Designing a nanobody against a DUF4595 domain-containing protein

The target is a DUF4595 domain-containing protein from Cytophagia: MKIIYGFLLLCIGLVGCKDKNDPIDMLGKAPILSQIKTNGKLQTEFIYNAENKLIEIRKYFDDGTNIWESRRYEYNKDKVVKSEFWSSHPLYLSSWPAPGKPLTLQSVTVYEYSSSQNQPAKELNYAADGKQLLSYTVHAYTLTGRKIKSQTFAAEGRETFTQTYEYDSRGNLSNWATSYWEYDTHANPLQNLQVPYSDPSWVSPNNATENFGKDANGKKTNVWRYEYTYTGWDFPLTMKTFIGGKLMGQSEFSYREWVR

The starting nanobody, numbered sequentially rather than by an antibody scheme: EVQLVESGGGLVQPGGSLTLSCAASGFNVSQAILAWYRQAPGKKRELVAGINRQGLTLYADSVKGRFTISRDNAKNSVYLQMNSLRAEDTAVYYCAALFSSGAVSFTRFEYWGQGTLVTVSS

In silico complex, binder last:
Amino acid sequence: MKIIYGFLLLCIGLVGCKDKNDPIDMLGKAPILSQIKTNGKLQTEFIYNAENKLIEIRKYFDDGTNIWESRRYEYNKDKVVKSEFWSSHPLYLSSWPAPGKPLTLQSVTVYEYSSSQNQPAKELNYAADGKQLLSYTVHAYTLTGRKIKSQTFAAEGRETFTQTYEYDSRGNLSNWATSYWEYDTHANPLQNLQVPYSDPSWVSPNNATENFGKDANGKKTNVWRYEYTYTGWDFPLTMKTFIGGKLMGQSEFSYREWVR
Amino acid sequence: EVQLVESGGGLVQPGGSLTLSCAASGFNVSQAILAWYRQAPGKKRELVAGINRQGLTLYADSVKGRFTISRDNAKNSVYLQMNSLRAEDTAVYYCAALFSSGAVSFTRFEYWGQGTLVTVSS
């Protein structure tokens, strides 16, 4: 049995943000997501600096021991200005061929901000040498800070991709590309990581319970279903993943100082 | 059920061209990192090309400038255009998908096709 919890509202400067909770009346504290295990093996780690800012996300092979990717973040004050993508092999398939290879730097992303925004207006994606621009992406946001459009360009300026984002009345991402989501009413700990997201599902305030496509008649296709249990602070404790009704795996969420 | 089905392999002369196709079912290719791998007899499987959800592509050094990966979300398919083929490109080519689905993007699943043989010889 476990636990944990509280709101983490705002950690000013130090690791002194408590990851332990007063269980009942802990408005103003939020747990800090630290680890996800899947099928009993470590899958993802979230690593923070002394100011409780996320500096690295590590993802593991199915052995729970070998790292297959690491994203590392650099800050200027409170804004991410650069990230690095490290992998043991590009496009990181766990069972073949990669366990045991060292991580190598694959790409560098530089983030540019408009003077009035706390989220990046532009992302410049460089090769590992930090010199060759591969692509860049320009983002548009609502006044409340929701990303509504992203346009990606080749280095020479040709548009290669455009994406729009739609949201439900609670602020959850309802449609991205040809993918659709439905959500619970419980808190999503990923939205609290406060880094530029490569996965739009991280911006949703709630946890996805289904992901699916639609055919020409609007009927659901390729349905993935997620079932959660929750901590006493309304964050996920476990998640089961079903594809076509078949259980494909179970994940466990750990939060700082509530991991036993 | 999740499936990846490759097609388009065959015999081709050096300097020739070939297009491999991979039809996906059970998931939307827009949500996945998609890749082509190849394995020559007696060799380890190696990455040839990949494409992420935002369309960023990566290539093995040995195929840069000759091969192009692309994705068609409407057909739920990924392609590998292979030009200027060489004898060392002879291999079984596999389509692969790595994806994490759901709001949390941390549950990882990987799927592989059965492979399609490409033979480059005179």

All structures and binding effects described here are computed predictions, not measurements.

1. With N28H, L34T and L56A, the predicted interaction with the target suffers. In the starting design, the first parent, Asn28 in CDR1 grazes the target around Thr178 and Phe212, Leu56 in CDR2 brushes target Asn125 and Ser135, and Leu34 has no steady contact. The variant cannot be placed reliably, so contacts do not explain the loss.

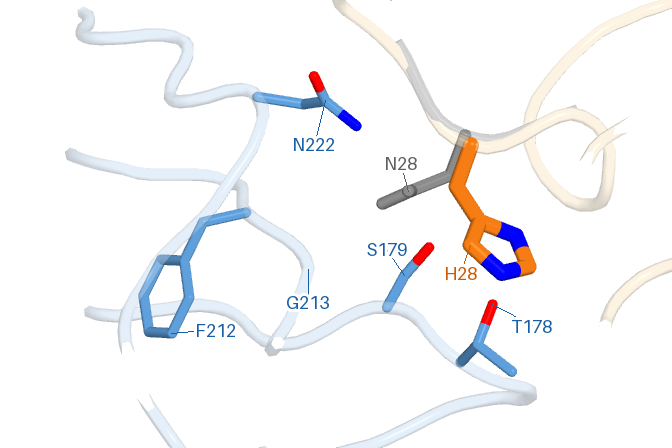
N28H laid onto the parent's pose near target Thr178, Phe212 and Asn222, with the old side chain gray, the new one orange and target residues blue. The close-ups each come from a single predicted structure, whose polar contacts are dashed; the discussion ignores those that don't recur across predictions.

2. Applied to the parent, F106L and E110D are predicted to disfavor binding. In CDR3, Phe106 rests against target Ile36 and Leu190, while Glu110 hydrogen-bonds to target Ser94 and Ser95. Both replacements keep the general chemistry but shorten the reach, which may matter, although the variant's pose is too uncertain to tell.

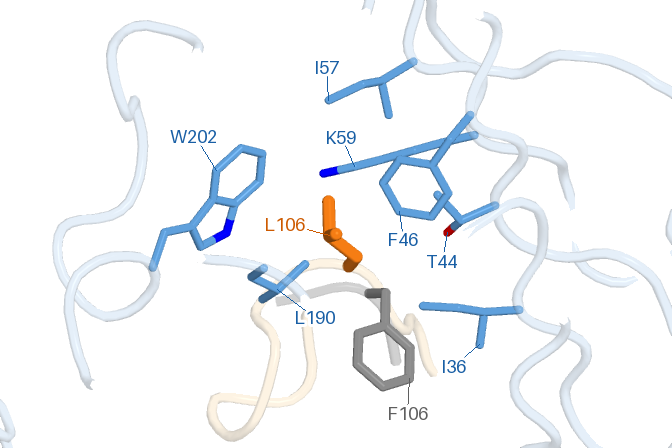
F106L among target residues including Ile36, Phe46 and Leu190.

3. Modelled with the target, the variant carrying S101W and E110S appears to be a weaker binder. The parent's Ser101, in CDR3, hydrogen-bonds to target Asn211 and Tyr226. Tryptophan may be too bulky there, and serine at 110 may fall short of the glutamate's partners, but no dependable pose is available to check either idea.

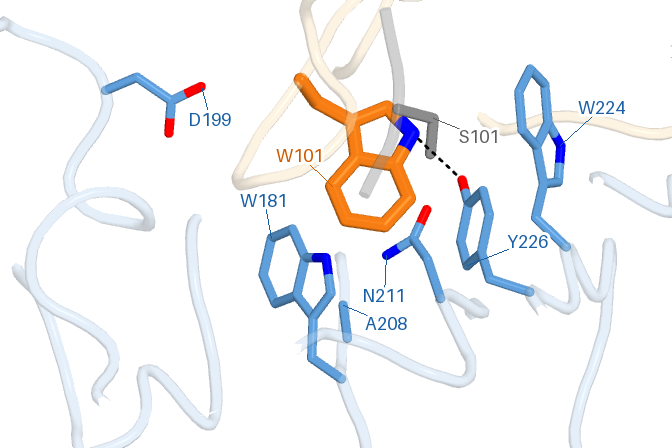
S101W beside target Asn211, Trp224 and Tyr226.

4. The variant with L98I and F109P is predicted to bind far less strongly than the parent. In CDR3, Leu98 lies against target Trp68, Tyr92 and Leu93, and Phe109 against target Trp224, Thr241 and Met248. Proline removes an aromatic ring and constrains the backbone, while isoleucine branches closer to it. Either could spoil the fit, and the variant has no convincing pose.

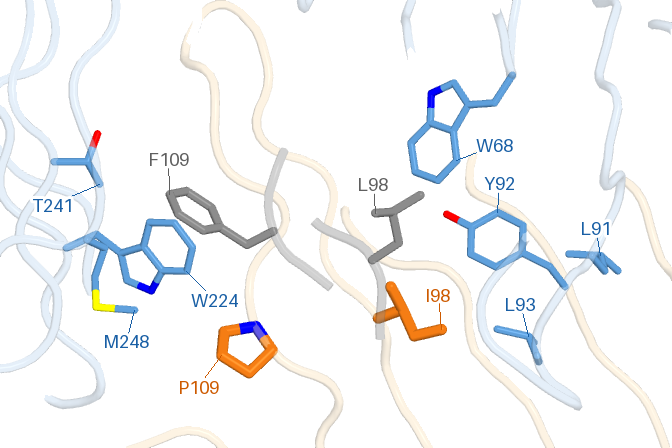
L98I and F109P with target Trp68, Leu93, Trp224 and Met248.

5. With G26K, N28S and Q31Y, all in CDR1, the computed interaction suffers badly. The parent's Gly26 backbone hydrogen-bonds to target Asn222 and Trp224, and Gln31 to target Ser179 and Asn211. Larger residues might disrupt this close polar fit, but the new contacts cannot be established. The starting design remains the parent.

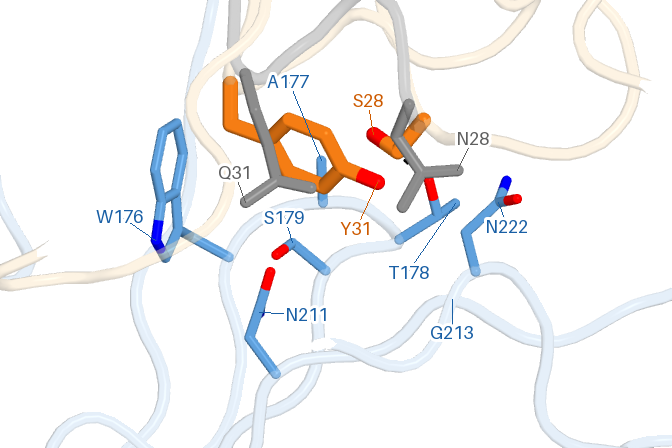
Q31Y and N28S near target Ser179, Asn211 and Asn222.

6. N28Q on its own is predicted to favor binding greatly. Where asparagine only skimmed the surface, Gln28 hydrogen-bonds to the target's Thr178 backbone and to its Asn222, and settles against its Ser179, Phe212 and Gly213. An extra methylene apparently brings the same amide within reach of its partners. CDR3 contacts also adjust, with Ser101 gaining a hydrogen bond to target Thr44. This variant becomes the parent.

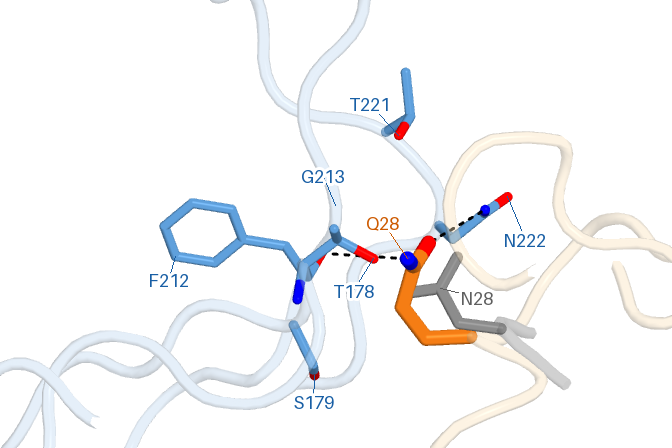
N28Q with target Thr178, Phe212, Gly213 and Asn222.

7. The modelled variant with Q31N, R53Y and Q54R looks like a stronger binder. In CDR2, Arg54 forms a salt bridge with target Glu123, where glutamine made only glancing contacts. Tyr53 keeps the packing against target Trp176 but gives up the arginine's salt bridge to target Asp199. In CDR1, Asn31 retains a hydrogen bond to target Ser179 and adds one to Asn211. The new charge pair plausibly helps, though no replacement is isolated, and all three carry forward.

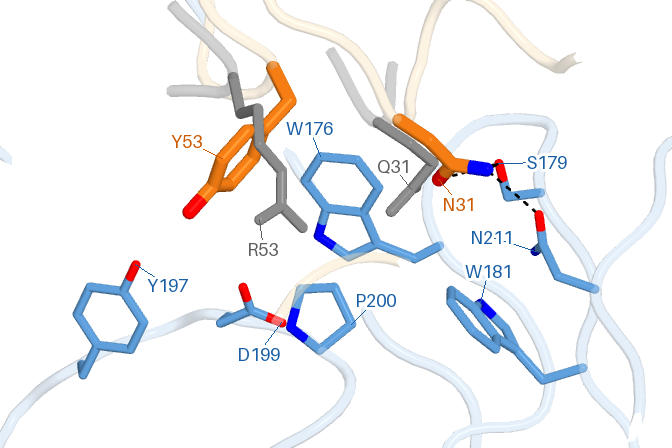
R53Y and Q31N near target Trp176, Ser179, Asp199 and Asn211.

8. With S30Y and G55P, the nanobody is expected to bind much less strongly than the parent. In CDR1, Tyr30 trades the serine's hydrogen bond to target Ser179 for packing against that residue, Trp176 and Trp181. Pro55 in CDR2 makes no steady contact. The pose shifts and Gln28 loses its hold on target Thr178 and Gly213, suggesting that added bulk or a stiffer loop displaces useful contacts.

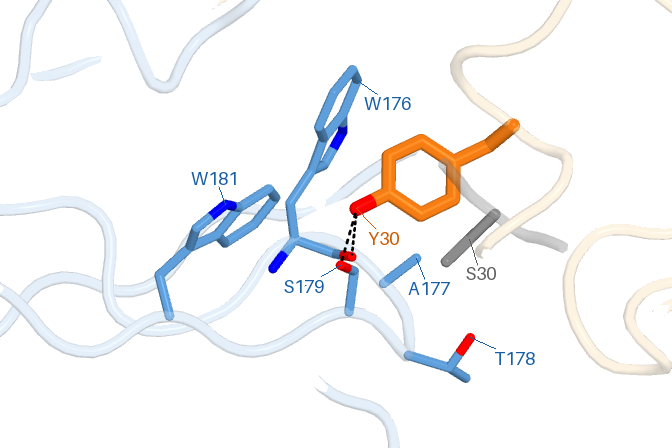
S30Y beside target Trp176, Ser179 and Trp181.

9. The predicted interaction suffers with Q28N and F109Y. Asn28 hydrogen-bonds to target Asn211 but lacks the glutamine's contacts with target Thr178, Phe212, Gly213 and Asn222. Tyr109 stays against target Trp224 and Met248 while losing Thr241 and Ile243. Step 6 points to the shorter amide as a likely cause, though the added hydroxyl may also suit this largely nonpolar patch poorly.

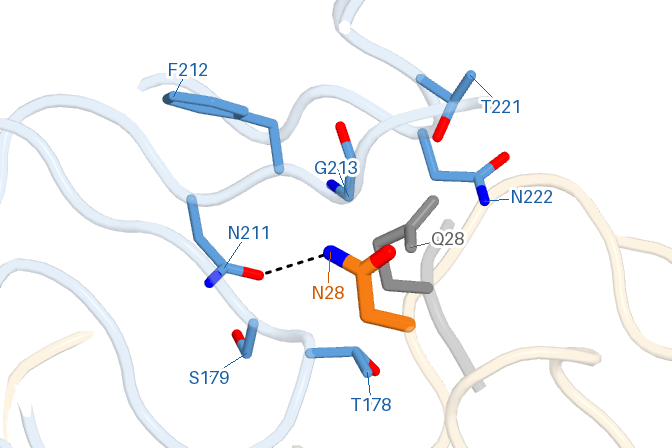
Q28N with target Thr178, Asn211, Phe212 and Asn222.

10. Applied to the parent, V104P disfavors binding in the prediction. Val104 in CDR3 sits against target Trp181 and Trp224, and its backbone hydrogen-bonds to target Tyr226. Proline touches target Trp181 and Ala208, but that bond is gone and neighboring hydrogen bonds rearrange. Its rigid ring and missing backbone NH probably fit this stretch of the loop less well.

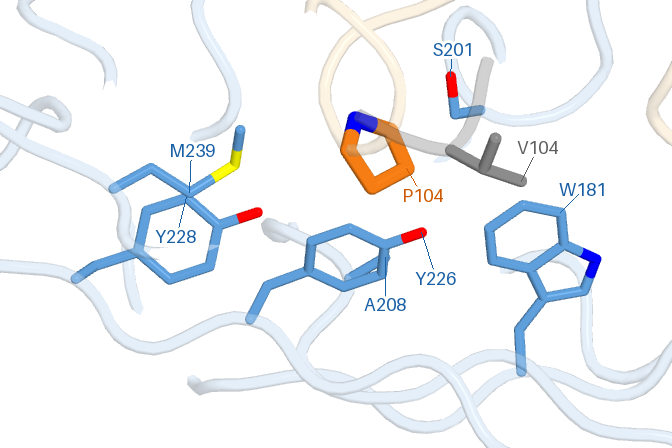
V104P near target Trp181, Ala208 and Tyr226, with the parent laid onto the new pose.

11. The variant with R54D and S105R appears, as modelled, to be a far weaker binder. Asp54 loses the salt bridge to target Glu123, as expected for a short side chain with the same charge as glutamate. In CDR3, Arg105 finds no steady partner, whereas serine hydrogen-bonded to target Thr241. Both losses may contribute.

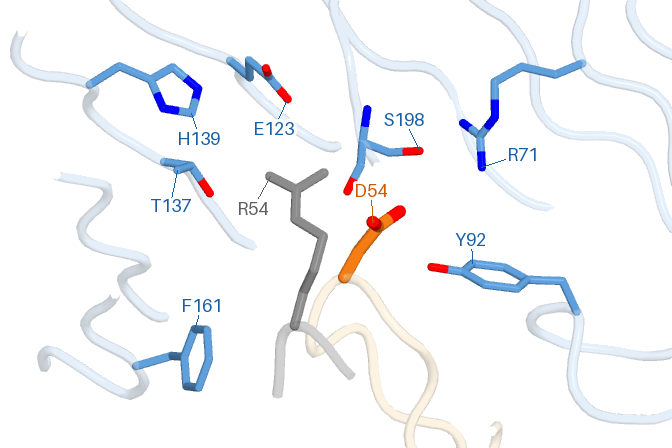
R54D with target Glu123, Phe161 and Ser198.

12. Carrying Q28I, Y53M and L98V, the nanobody is computed to bind less strongly than the parent. Ile28 still lies against target Phe212 and Gly213 but cannot make the glutamine's side-chain hydrogen bonds. Met53 only grazes target Trp176, and Val98 keeps target Leu93 while losing Trp68. Hydrophobic character alone seems a poor substitute for the parent's shapes and polar groups.

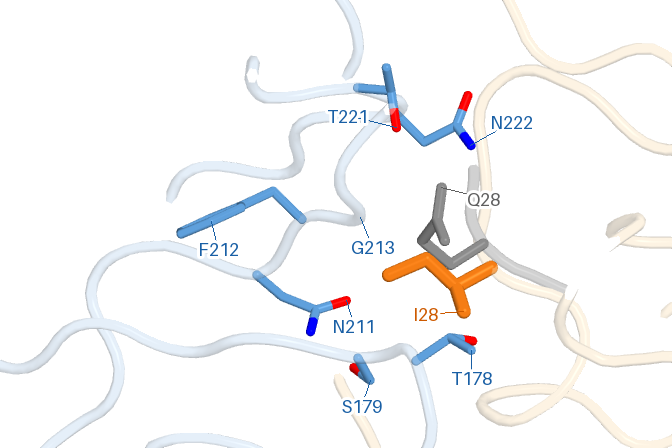
Q28I beside target Thr178, Phe212, Gly213 and Asn222.

13. With S30N and L98N, the modelled interaction suffers severely. Asn30 preserves the hydrogen bond to target Ser179, while Asn98 stays beside target Leu93 but leaves Trp68. Placing a polar amide among these hydrophobic residues is a plausible cost, although the modest contact changes do not fully explain so large a drop.

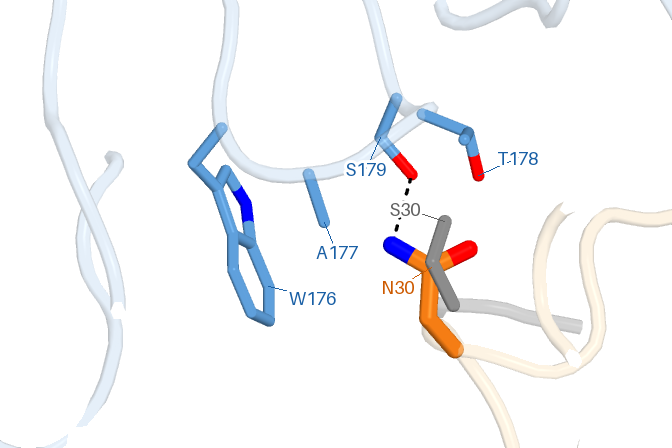
S30N near target Trp176, Thr178 and Ser179.

14. E110L alone is predicted to disfavor binding. In this parent, Glu110 only lightly contacts target Ser94 and Ser95, and leucine gains packing against target Trp96. Elsewhere, Arg54 ends up near the like charge of target Lys147. The serine-bearing loop may prefer a polar neighbor, but the local contacts offer no clear explanation.

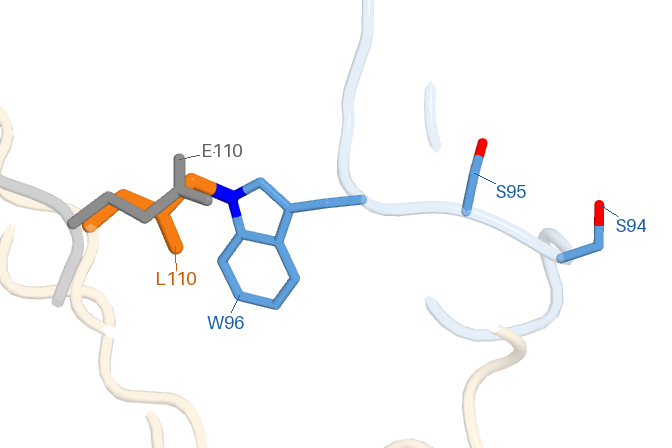
E110L with target Ser94, Ser95 and Trp96.

15. In the modelled complex, R54N, A103V and F106N seem to make a much weaker binder. Asn54 forfeits the salt bridge to target Glu123. Phe106 had spanned target Ile36, Leu190, Met239 and Phe253, and of these the small, polar asparagine keeps just Ile36. Val103 in CDR3 meets target Ala208 but loses a backbone hydrogen bond to target Asp199. The lost charge pair and hydrophobic packing are both likely contributors.

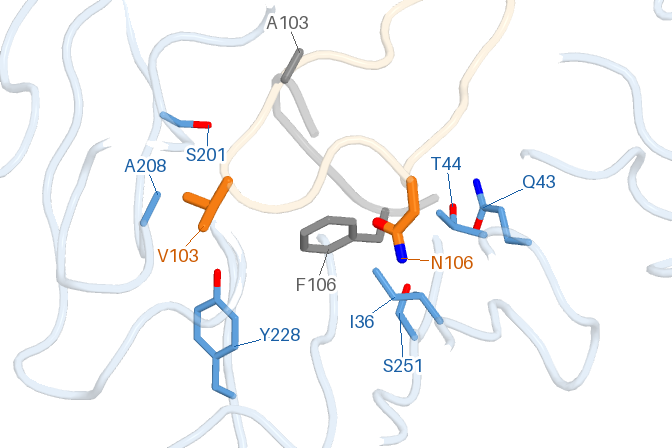
F106N and A103V near target Ile36, Gln43 and Ala208.

16. The variant with I33D and T107I is predicted to bind more strongly than the parent. In CDR3, Thr107 lay against target Thr38 and Gly249, whereas isoleucine meets target Thr241 and Met248, a reasonable match for a nonpolar branch. In CDR1, Asp33 only brushes target Tyr92, against which isoleucine had packed. Val104 also gains target Met239, though it leaves Trp224. Better CDR3 packing may explain the gain, but the replacements are not tested separately. Both are kept.

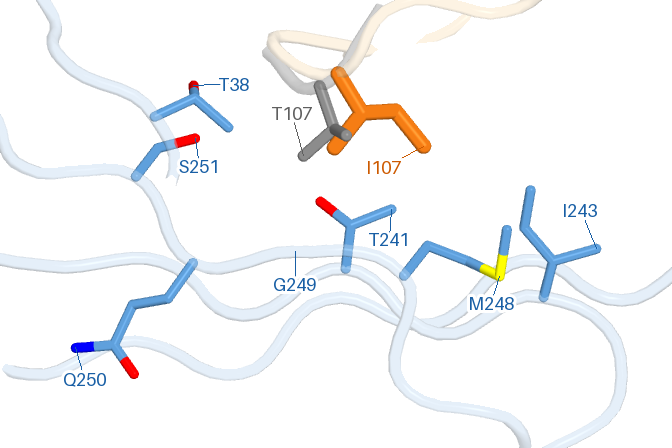
T107I with target Thr38, Thr241, Met248 and Gly249.

The best design overall carries N28Q, Q31N, I33D, R53Y, Q54R and T107I. Its interface is modelled with confidence, and it is predicted to bind far better than the starting nanobody.

Its sequence is: EVQLVESGGGLVQPGGSLTLSCAASGFQVSNADLAWYRQAPGKKRELVAGINYRGLTLYADSVKGRFTISRDNAKNSVYLQMNSLRAEDTAVYYCAALFSSGAVSFIRFEYWGQGTLVTVSS

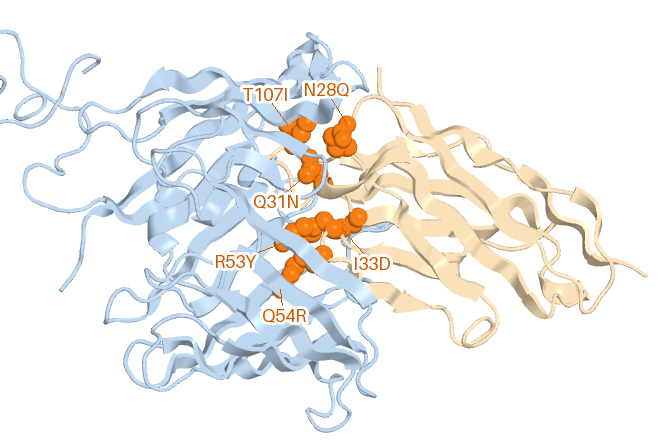
The whole final complex, with the target pale blue, the binder pale orange and side chains that differ from the start as orange spheres.

For this target, the predictions favor a CDR1 with polar side chains of well-matched length. Glutamine at binder position 28 has the clearest support, since it improves the design on its own and reaches target Thr178 and Asn222. The small Ser30 and Asn31 hydrogen-bond to target Ser179. In CDR2, the favored combination is an aromatic residue at 53 against target Trp176 and a positive charge at 54 facing target Glu123, although that evidence comes from grouped replacements.

In CDR3, the predictions favor hydrophobic packing: Leu98, Val104 with its backbone bond to target Tyr226, Phe106 across the patch around target Leu190 and Phe253, and Phe109 against target Trp224. Ile107 beside target Met248 is favored in combination with Asp33. Polar contacts complete the loop, with Arg108 pairing with target Asp62 and Glu110 bonding to target Ser95.

The predictions argue directly against proline at binder position 104 and leucine at 110. Grouped replacements also caution against prolines at 55 and 109, bulky residues at 26, 30, 31 and 101, smaller or polar residues at 98 and 106, and removing the charge at 54. New packing deserves particular caution when it comes at the expense of established hydrogen bonds.